The nanobody in this study covered a surface of short strands and neighbouring loops on mitochondrial inner membrane protease subunit 2 from Wallemia ichthyophaga. The patch mixed hydrophobic isoleucines with histidines and charged side chains.

Target sequence: MKQSVKPLRFLGLLSVSYYFVHNCYSLVSIKGRSMQPSLNPDTNKLSSDILILNKWLPFSHFKHGDIIALRPPDNPNKLAIKRIIGLYGDTINDSYVDRGHCYVQGDETFHSIDSRQYGQISLGTIIGKGIAIVYPFDRLQWLH

Starting nanobody: EVQLVESGGGLVQAGGSLRLSCVASGIIDDNNFLAWYRQPPGNERDWVATILRGLTLMADSVKGRFTVSRDNAKNTLYLQMNSLEPEDTATYYCWDQERNIWGQGTLVTVSS

Computed backbone of the complex, before any changes:
């Protein structure tokens, strides 16, 4: 007589794993030009890059150059994608970055509303850290 | 351990140009977040420019006047400074974020 407990343990592990993955990662379609050429590099192409985000905050280790998703202070109903240029202790464009904050900028400087306009942002406004482009498949790559 | 050495600083008249170099003792590649910072006398260190892959970003105060570039074959980061103003007087540092190392700095003095 075989124990039926092994199938139940396996299903329990799958359920916990699914819950963990679902809550810690998201897919985001990138809109607009603010991160060109790093994201959505072809202005004539209508398809958007799709990123996978790591939403495991506060366990994320943020560093300069990270691409992040955030709710910007000028339009908190929208999701914005920006790059971290400054962290605690930096001075950027005459703005000192306080503890628990960052200074962000779009890669396309002329088509981005970012910390140049609204100043440093709280790390708490960050939704997630971009880890990879997963679509279109010819652009599949890790983000650096 | 990789070390960074800045050079090219000096005294220059306003309106002049200088090219700063930052030579790494080890390999740098396109994935390194490399930056120039400057510290004016008696003030805190300010961000000047960043290069990451082919992306270059500039502080507002130097945009259009300064250009950042690198030569991976020589493991060297450059800062071309044109149309210098007395406000650009500072010690200029290069920074490798990946290794969290700073150069020793090179002094730039712009006279009126």
């Amino acid at each position: 007589m075989k124990q039926s407990v092994k199938p139940l343990r396996f299903l329990g592990l799958l359920s916990v794993s699914y819950y963990f993955v679902h809550n810690c990662y998201s897919l985001v379609s990138i809109k607009g030009r603010s991160m060109q050429p790093s994201l959505n590099p072809d202005t004539n192409k209508l398809s958007s890059d799709i990123l996978i985000l790591n939403k495991w905050l506060p366990f994320s280790h943020f560093k300069h150059g990270d691409i992040i998703a955030l709710r910007p202070p000028d339009n908190p109903n929208k999701l914005a994608i920006k790059r971290i240029i400054g962290l605690y202790g930096d001075t950027i464009n005459d703005s000192y970055v306080d503890r628990g904050h960052c200074y962000v900028q779009g890669d396309e400087t002329f088509h981005s509303i970012d910390s140049r306009q609204y100043g440093q942002i709280s790390l708490g406004t960050i939704i997630g850290k971009g880890i990879a482009i997963v679509y279109p498949f010819d652009r599949l790559q890790w983000l650096h | 351990e990789v070390q960074l050495v800045e050079s090219g600083g000096g005294l220059v008249q306003a309106g002049g140009s200088l090219r700063l170099s930052c030579v790494a003792s080890g390999i740098i590649d396109d994935n390194n977040f490399l930056a120039w910072y400057r510290q004016p006398p008696g003030n805190e260190r300010d961000w000047v420019a960043t290069i990451l892959r082919g992306l270059t970003l500039m502080a507002d105060s130097v945009k259009g006047r300064f250009t950042v570039s690198r030569d991976n074959a020589k493991n060297t980061l450059y800062l071309q400074m044109n149309s210098l103003e007395p406000e650009d007087t500072a010690t200029y540092y290069c920074w490798d974020q990946e290794r969290n190392i700073w150069g020793q700095g090179t002094l730039v003095t712009v006279s009126s």

Residues are numbered sequentially along each chain, not by an antibody scheme. At the start, the nanobody's CDR loops lay against target His64, Gly65, Arg83, Ile85, Asp107 and His144. Its framework took part too, with Tyr37 hydrogen bonding to target Asp90 and Trp47 resting on target Ile85 and Ile92.

A script chose the mutations, applying each set to the running best. All structures and outcomes here were computed, and none was measured.

## Design 1: F33H

F33H gave a large predicted loss against the starting design. Phe33, in CDR1, had rested on target His64 and Gly65, and the variant could not be placed reliably on the target. Histidine is smaller and more polar, so it may have covered this spot poorly.

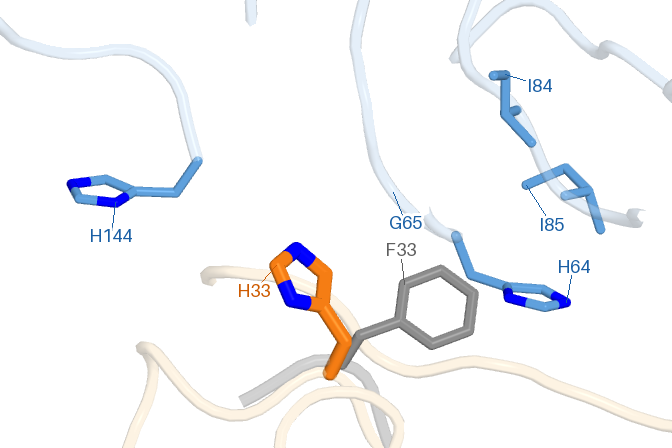
F33H overlaid on the earlier pose near target His64 and Gly65, with the old side chain gray, the new one orange and target residues blue. The close-ups each come from a single predicted structure, whose polar contacts are dashed; a bond that most other predictions lack is treated as absent in the text.

## Design 2: L55Y+Q97A

With L55Y+Q97A, computed binding went down sharply. Leu55 in CDR2 had touched target Arg83 and Asp107, while Gln97 in CDR3 had met target Lys63 and His64. One side chain grew and the other shrank, and with no dependable model of the complex, their effects could not be separated.

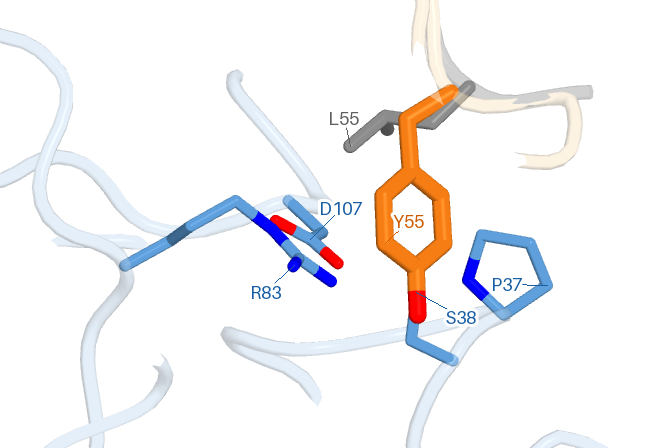
L55Y overlaid on the earlier pose, with target Pro37, Ser38, Arg83 and Asp107.

## Design 3: W95H

W95H was predicted to be strongly deleterious. Trp95 in CDR3 had lain against target His64, whereas the variant's placement was uncertain. A single imidazole ring probably could not replace the broad packing surface of tryptophan.

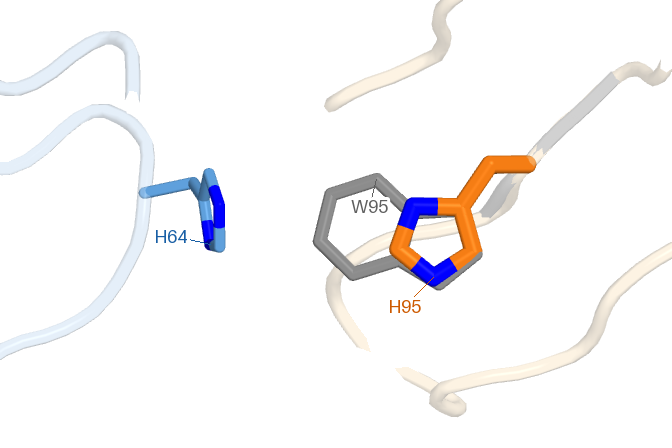
W95H beside target His64, drawn on the earlier pose.

## Design 4: F33L+L55F

F33L+L55F was expected to reduce affinity greatly. The pair removed a ring beside target His64 and Gly65 and added one where the binder had met target Arg83 and Asp107. No reliable pose emerged, but keeping both positions hydrophobic was apparently not enough.

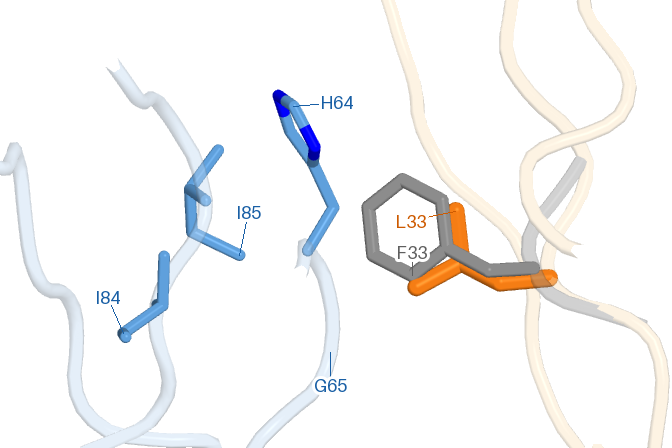
F33L on the earlier pose, near target His64, Gly65, Ile84 and Ile85.

## Design 5: F33V

F33V brought a steep predicted loss. Valine is nonpolar but short and branched, and might not span target His64 and Gly65 as the binder's phenylalanine had. Its contacts were unresolved, though together with F33H the result suggested that both size and hydrophobicity mattered here.

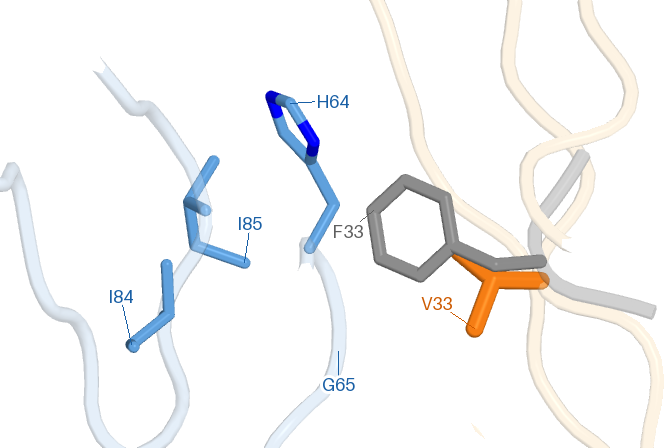
F33V with target His64, Gly65, Ile84 and Ile85.

## Design 6: L55W+Q97F

Computed binding fell far with L55W+Q97F. Bulky aromatics replaced binder residues that had contacted polar groups, target Arg83 and Asp107 at one site and target Lys63 and His64 at the other. Crowding at either was plausible, but there was no trustworthy structure to confirm it.

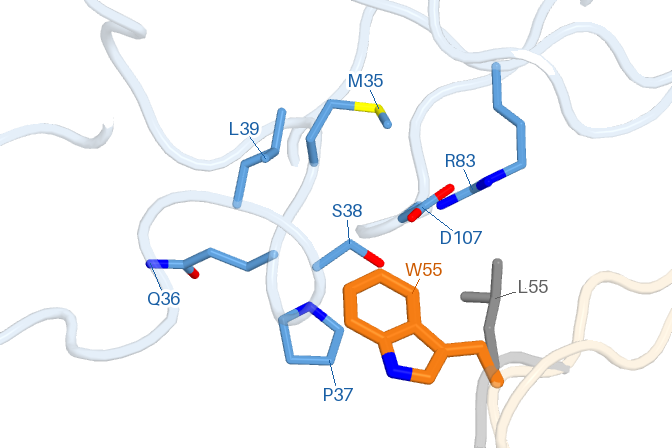
L55W superimposed on the earlier pose, near target Pro37, Ser38, Arg83 and Asp107.

## Design 7: E98Q

E98Q was predicted to be highly deleterious. Glu98 in CDR3 had only grazed target Lys63, and the variant had no well-defined pose. Removing a negative charge near a lysine could have cost some attraction, but so slight a contact did not explain the size of the loss.

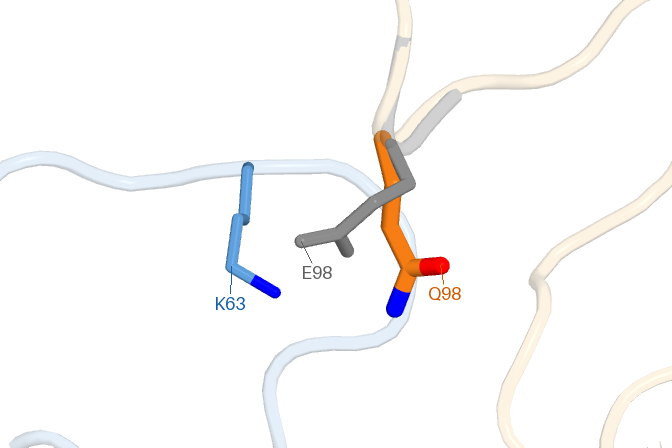
E98Q and target Lys63, shown on the earlier pose.

## Design 8: L57F+A59P

L57F+A59P gave a predicted gain and replaced the starting design as the running best. In CDR2, Leu57 had contacted only target Ile85, whereas Phe57 also reached target Arg83, Gln105 and Asp107. A flat ring can lie against both aliphatic groups and the planar ends of polar side chains, which may have suited this mixed patch.

Binder Pro59, like the alanine before it, scarcely met target Asn93. Elsewhere, binder Leu55 picked up target Pro37, while binder Asp60 lost its packing and backbone hydrogen bond with target Asn93. This design alone could not apportion credit between the two mutations.

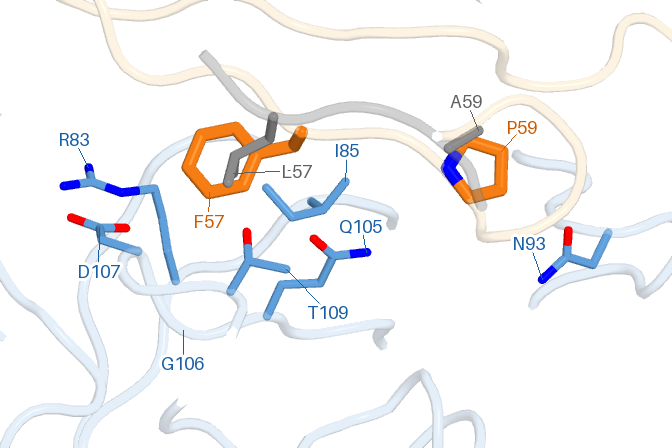
L57F+A59P with target Arg83, Ile85, Asn93, Gln105 and Asp107.

## Design 9: R53V

R53V was expected to reduce affinity sharply relative to the new running best. Arg53 in CDR2 had leaned on target His144 and hydrogen bonded to its backbone, despite sitting near the like charge of target Arg83. The variant could not be positioned with confidence, but losing those contacts may have outweighed any relief from repulsion.

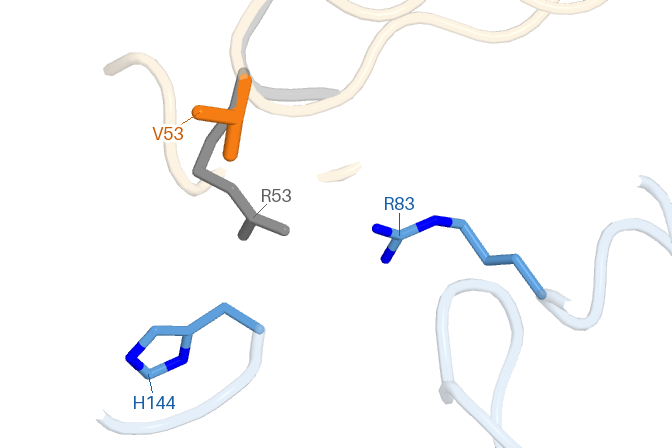
R53V overlaid on the earlier pose, with target Arg83 and His144.

## Design 10: P59R

P59R produced a large predicted loss. Binder Pro59 had made only glancing contact with target Asn93, and the arginine's contacts could not be established. A long, charged side chain may have been hard to accommodate, though the old contacts offered little explanation.

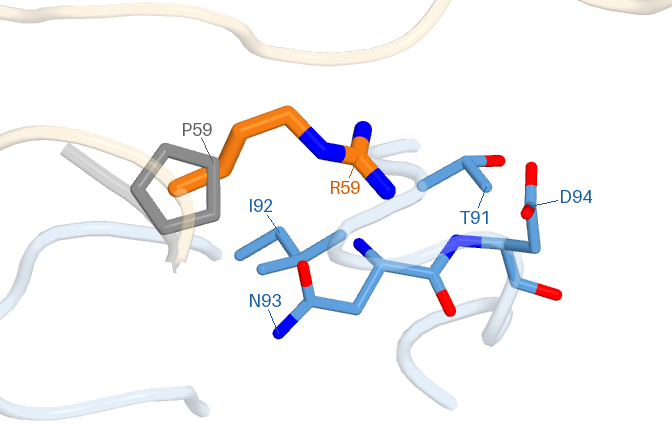
P59R on the earlier pose, alongside target Thr91, Ile92, Asn93 and Asp94.

## Design 11: L52Y+Q97S

L52Y+Q97S sent computed binding far down. Leu52 in CDR2 had sat against target Arg83, while binder Gln97 only brushed target Lys63 and His64 in the running best. Tyrosine might have been too bulky, but without a clear pose or separate tests, the serine could not be ruled out.

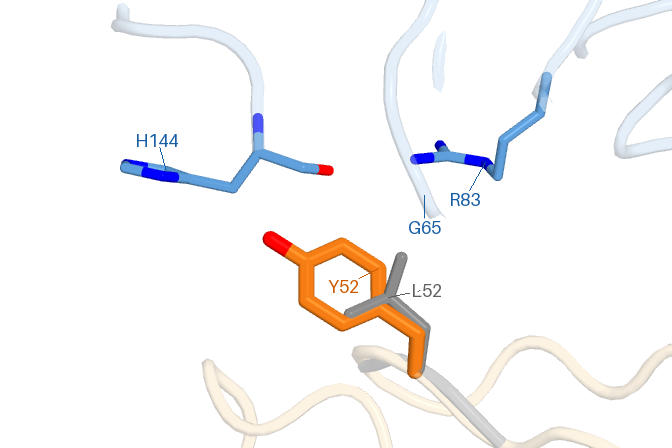
L52Y drawn on the earlier pose, near target Gly65, Arg83 and His144.

## Design 12: R53Y+W95V

R53Y+W95V was predicted to be severely deleterious. It replaced the binder's arginine at target His144 and its tryptophan at target His64, leaving the binding geometry uncertain. Single mutations at both positions had already brought predicted losses, so either or both could have contributed.

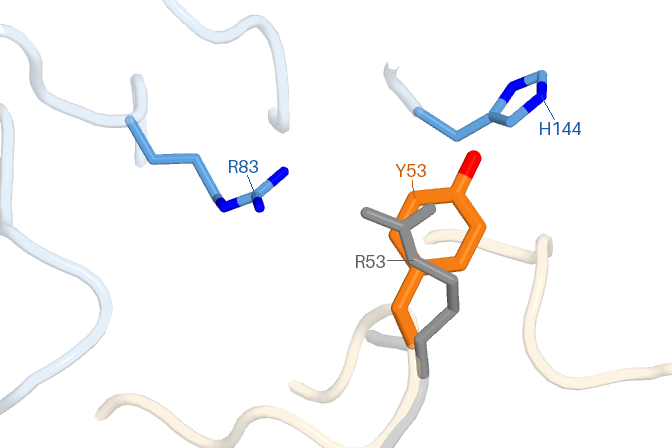
R53Y with target Arg83 and His144, superimposed on the earlier pose.

## Design 13: L55S+P59A

A large predicted loss followed L55S+P59A. Binder Leu55 had nestled against target Pro37 and Asp107, a contact that a small, polar serine would probably struggle to keep. The second mutation restored the original alanine near target Asn93, and no reliable structure showed what either change did.

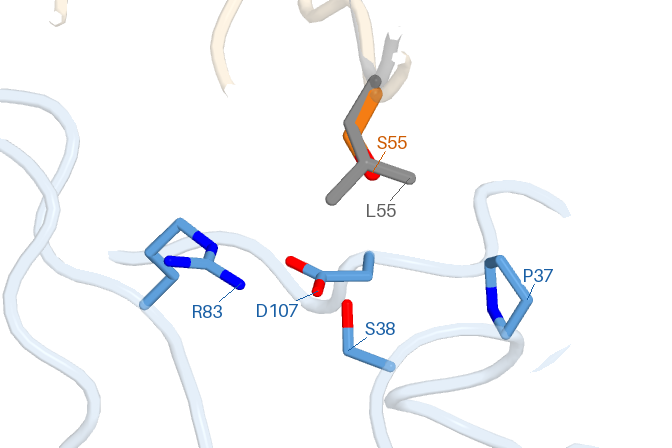
L55S on the earlier pose, with target Pro37, Ser38, Arg83 and Asp107.

## Design 14: L52W

L52W was expected to reduce affinity by a wide margin. Binder Leu52 had offered target Arg83 a compact nonpolar surface. Tryptophan often stacks well on arginine, but it needs room, and this site may have lacked it. The variant's pose was too uncertain to tell.

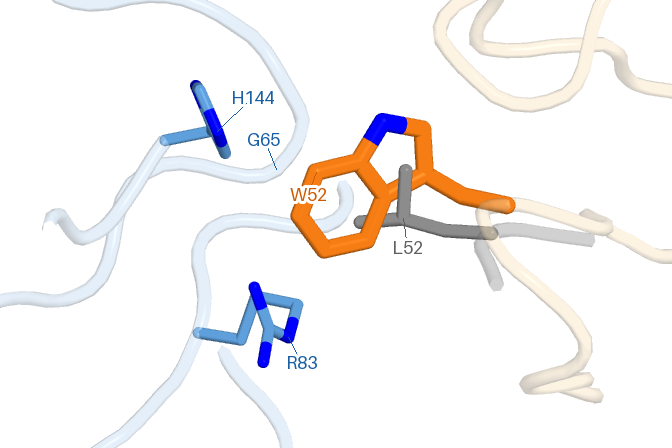
L52W with target Gly65, Arg83 and His144.

## Design 15: P59A

P59A was predicted to be beneficial, and this design became the running best. Binder Ala59 still hardly touched target Asn93, but neighbouring Asp60 regained its packing and backbone hydrogen bond with that residue. Binder Asp46, meanwhile, lost its contact with target Thr91.

Proline restricts the backbone, so restoring alanine may have let this stretch settle against the target. The result also pointed to L55S as the likely source of the loss in design 13.

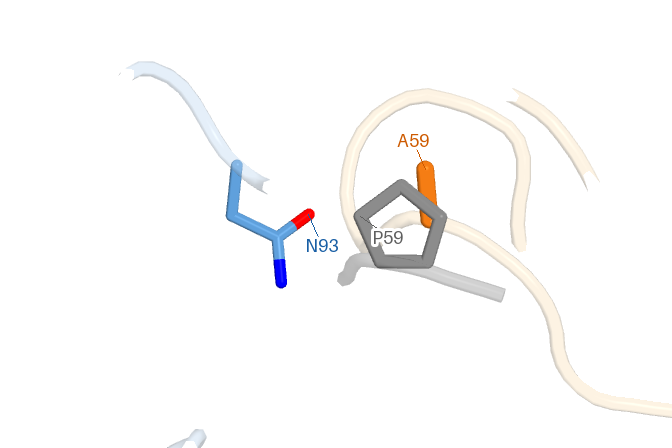
P59A beside target Asn93.

## Design 16: N31A+L52S

With N31A+L52S, computed binding dropped far below that of the running best. Asn31 in CDR1 had contacted target His144, and binder Leu52 had covered target Arg83. Shortening both presumably removed packing surface, although the new contacts were unresolved and neither mutation was tested alone.

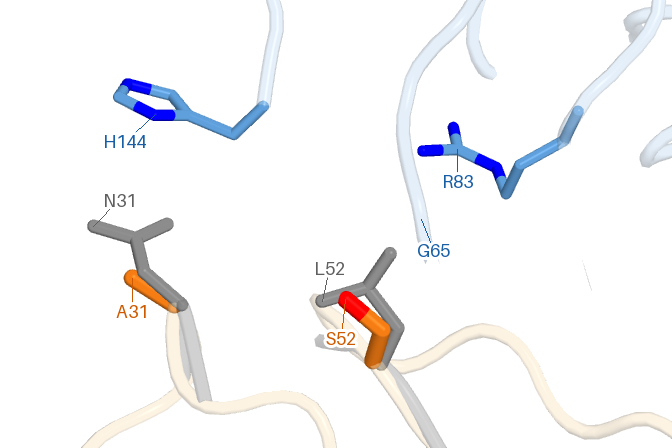
N31A+L52S overlaid on the earlier pose, with target Gly65, Arg83 and His144.

## Design 17: F33L+L55S

F33L+L55S led to a heavy predicted loss. The binder gave up its ring at target His64 and Gly65 and its leucine at target Pro37 and Asp107, and no convincing pose remained. Earlier designs had suggested that both positions were sensitive, so neither could be singled out.

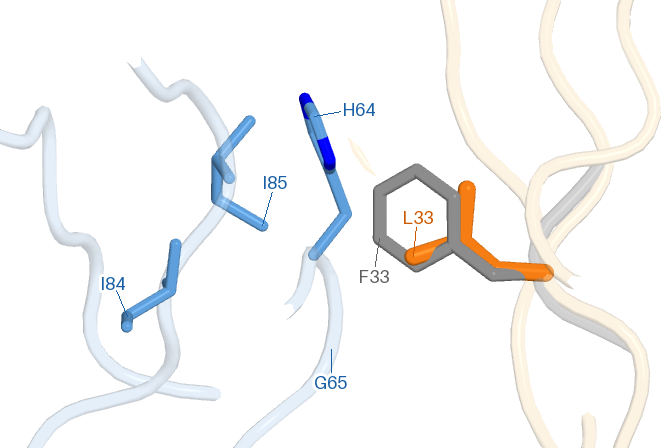
F33L shown on the earlier pose, near target His64, Gly65, Ile84 and Ile85.

## What the target wants from a binder

The best design overall was design 15: EVQLVESGGGLVQAGGSLRLSCVASGIIDDNNFLAWYRQPPGNERDWVATILRGLTFMADSVKGRFTVSRDNAKNTLYLQMNSLEPEDTATYYCWDQERNIWGQGTLVTVSS

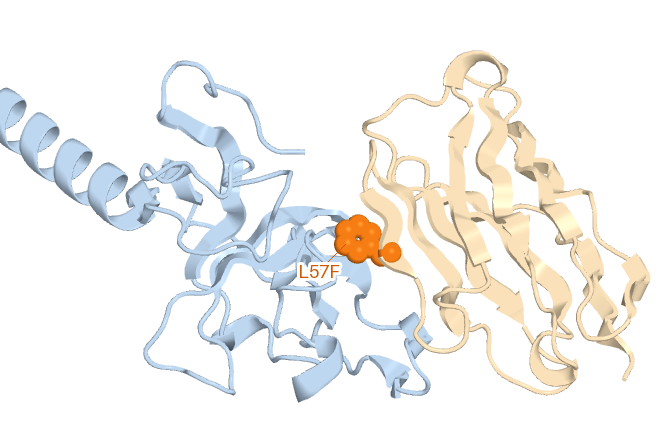
The whole final complex, with the target pale blue, the binder pale orange and the side chain that differs from the start as orange spheres.

Because position 59 had returned to alanine, L57F was the only mutation retained. That isolated its effect, a large predicted gain over the start, with a confidently modelled interface.

The predictions favored aromatic side chains at two sites. Binder Phe57 spanned target Arg83, Ile85, Gln105 and Asp107, while binder Phe33 and Trp95 both lay against target His64. Around these, they favored medium-sized leucines at binder positions 52 and 55, Arg53 against target His144, alanine at binder position 59 and, for less clear reasons, binder Glu98.

The framework supplied further contacts, with Tyr37 hydrogen bonding to target Asp90 and Asp60 to target Asn93. Binder Trp47 covered target Ile85 and Ile92 and formed a backbone hydrogen bond with target Thr91. These positions were never mutated, so their preferences remained untested.

The predictions argued against smaller side chains at binder positions 33 and 95, tryptophan at 52, valine at 53, and proline or arginine at 59. Changes at 55 also fared poorly, though they always came paired with another mutation. Added bulk was no general recipe: it raised computed binding only at position 57, where a ring kept the existing hydrophobic contact and reached the target residues around it.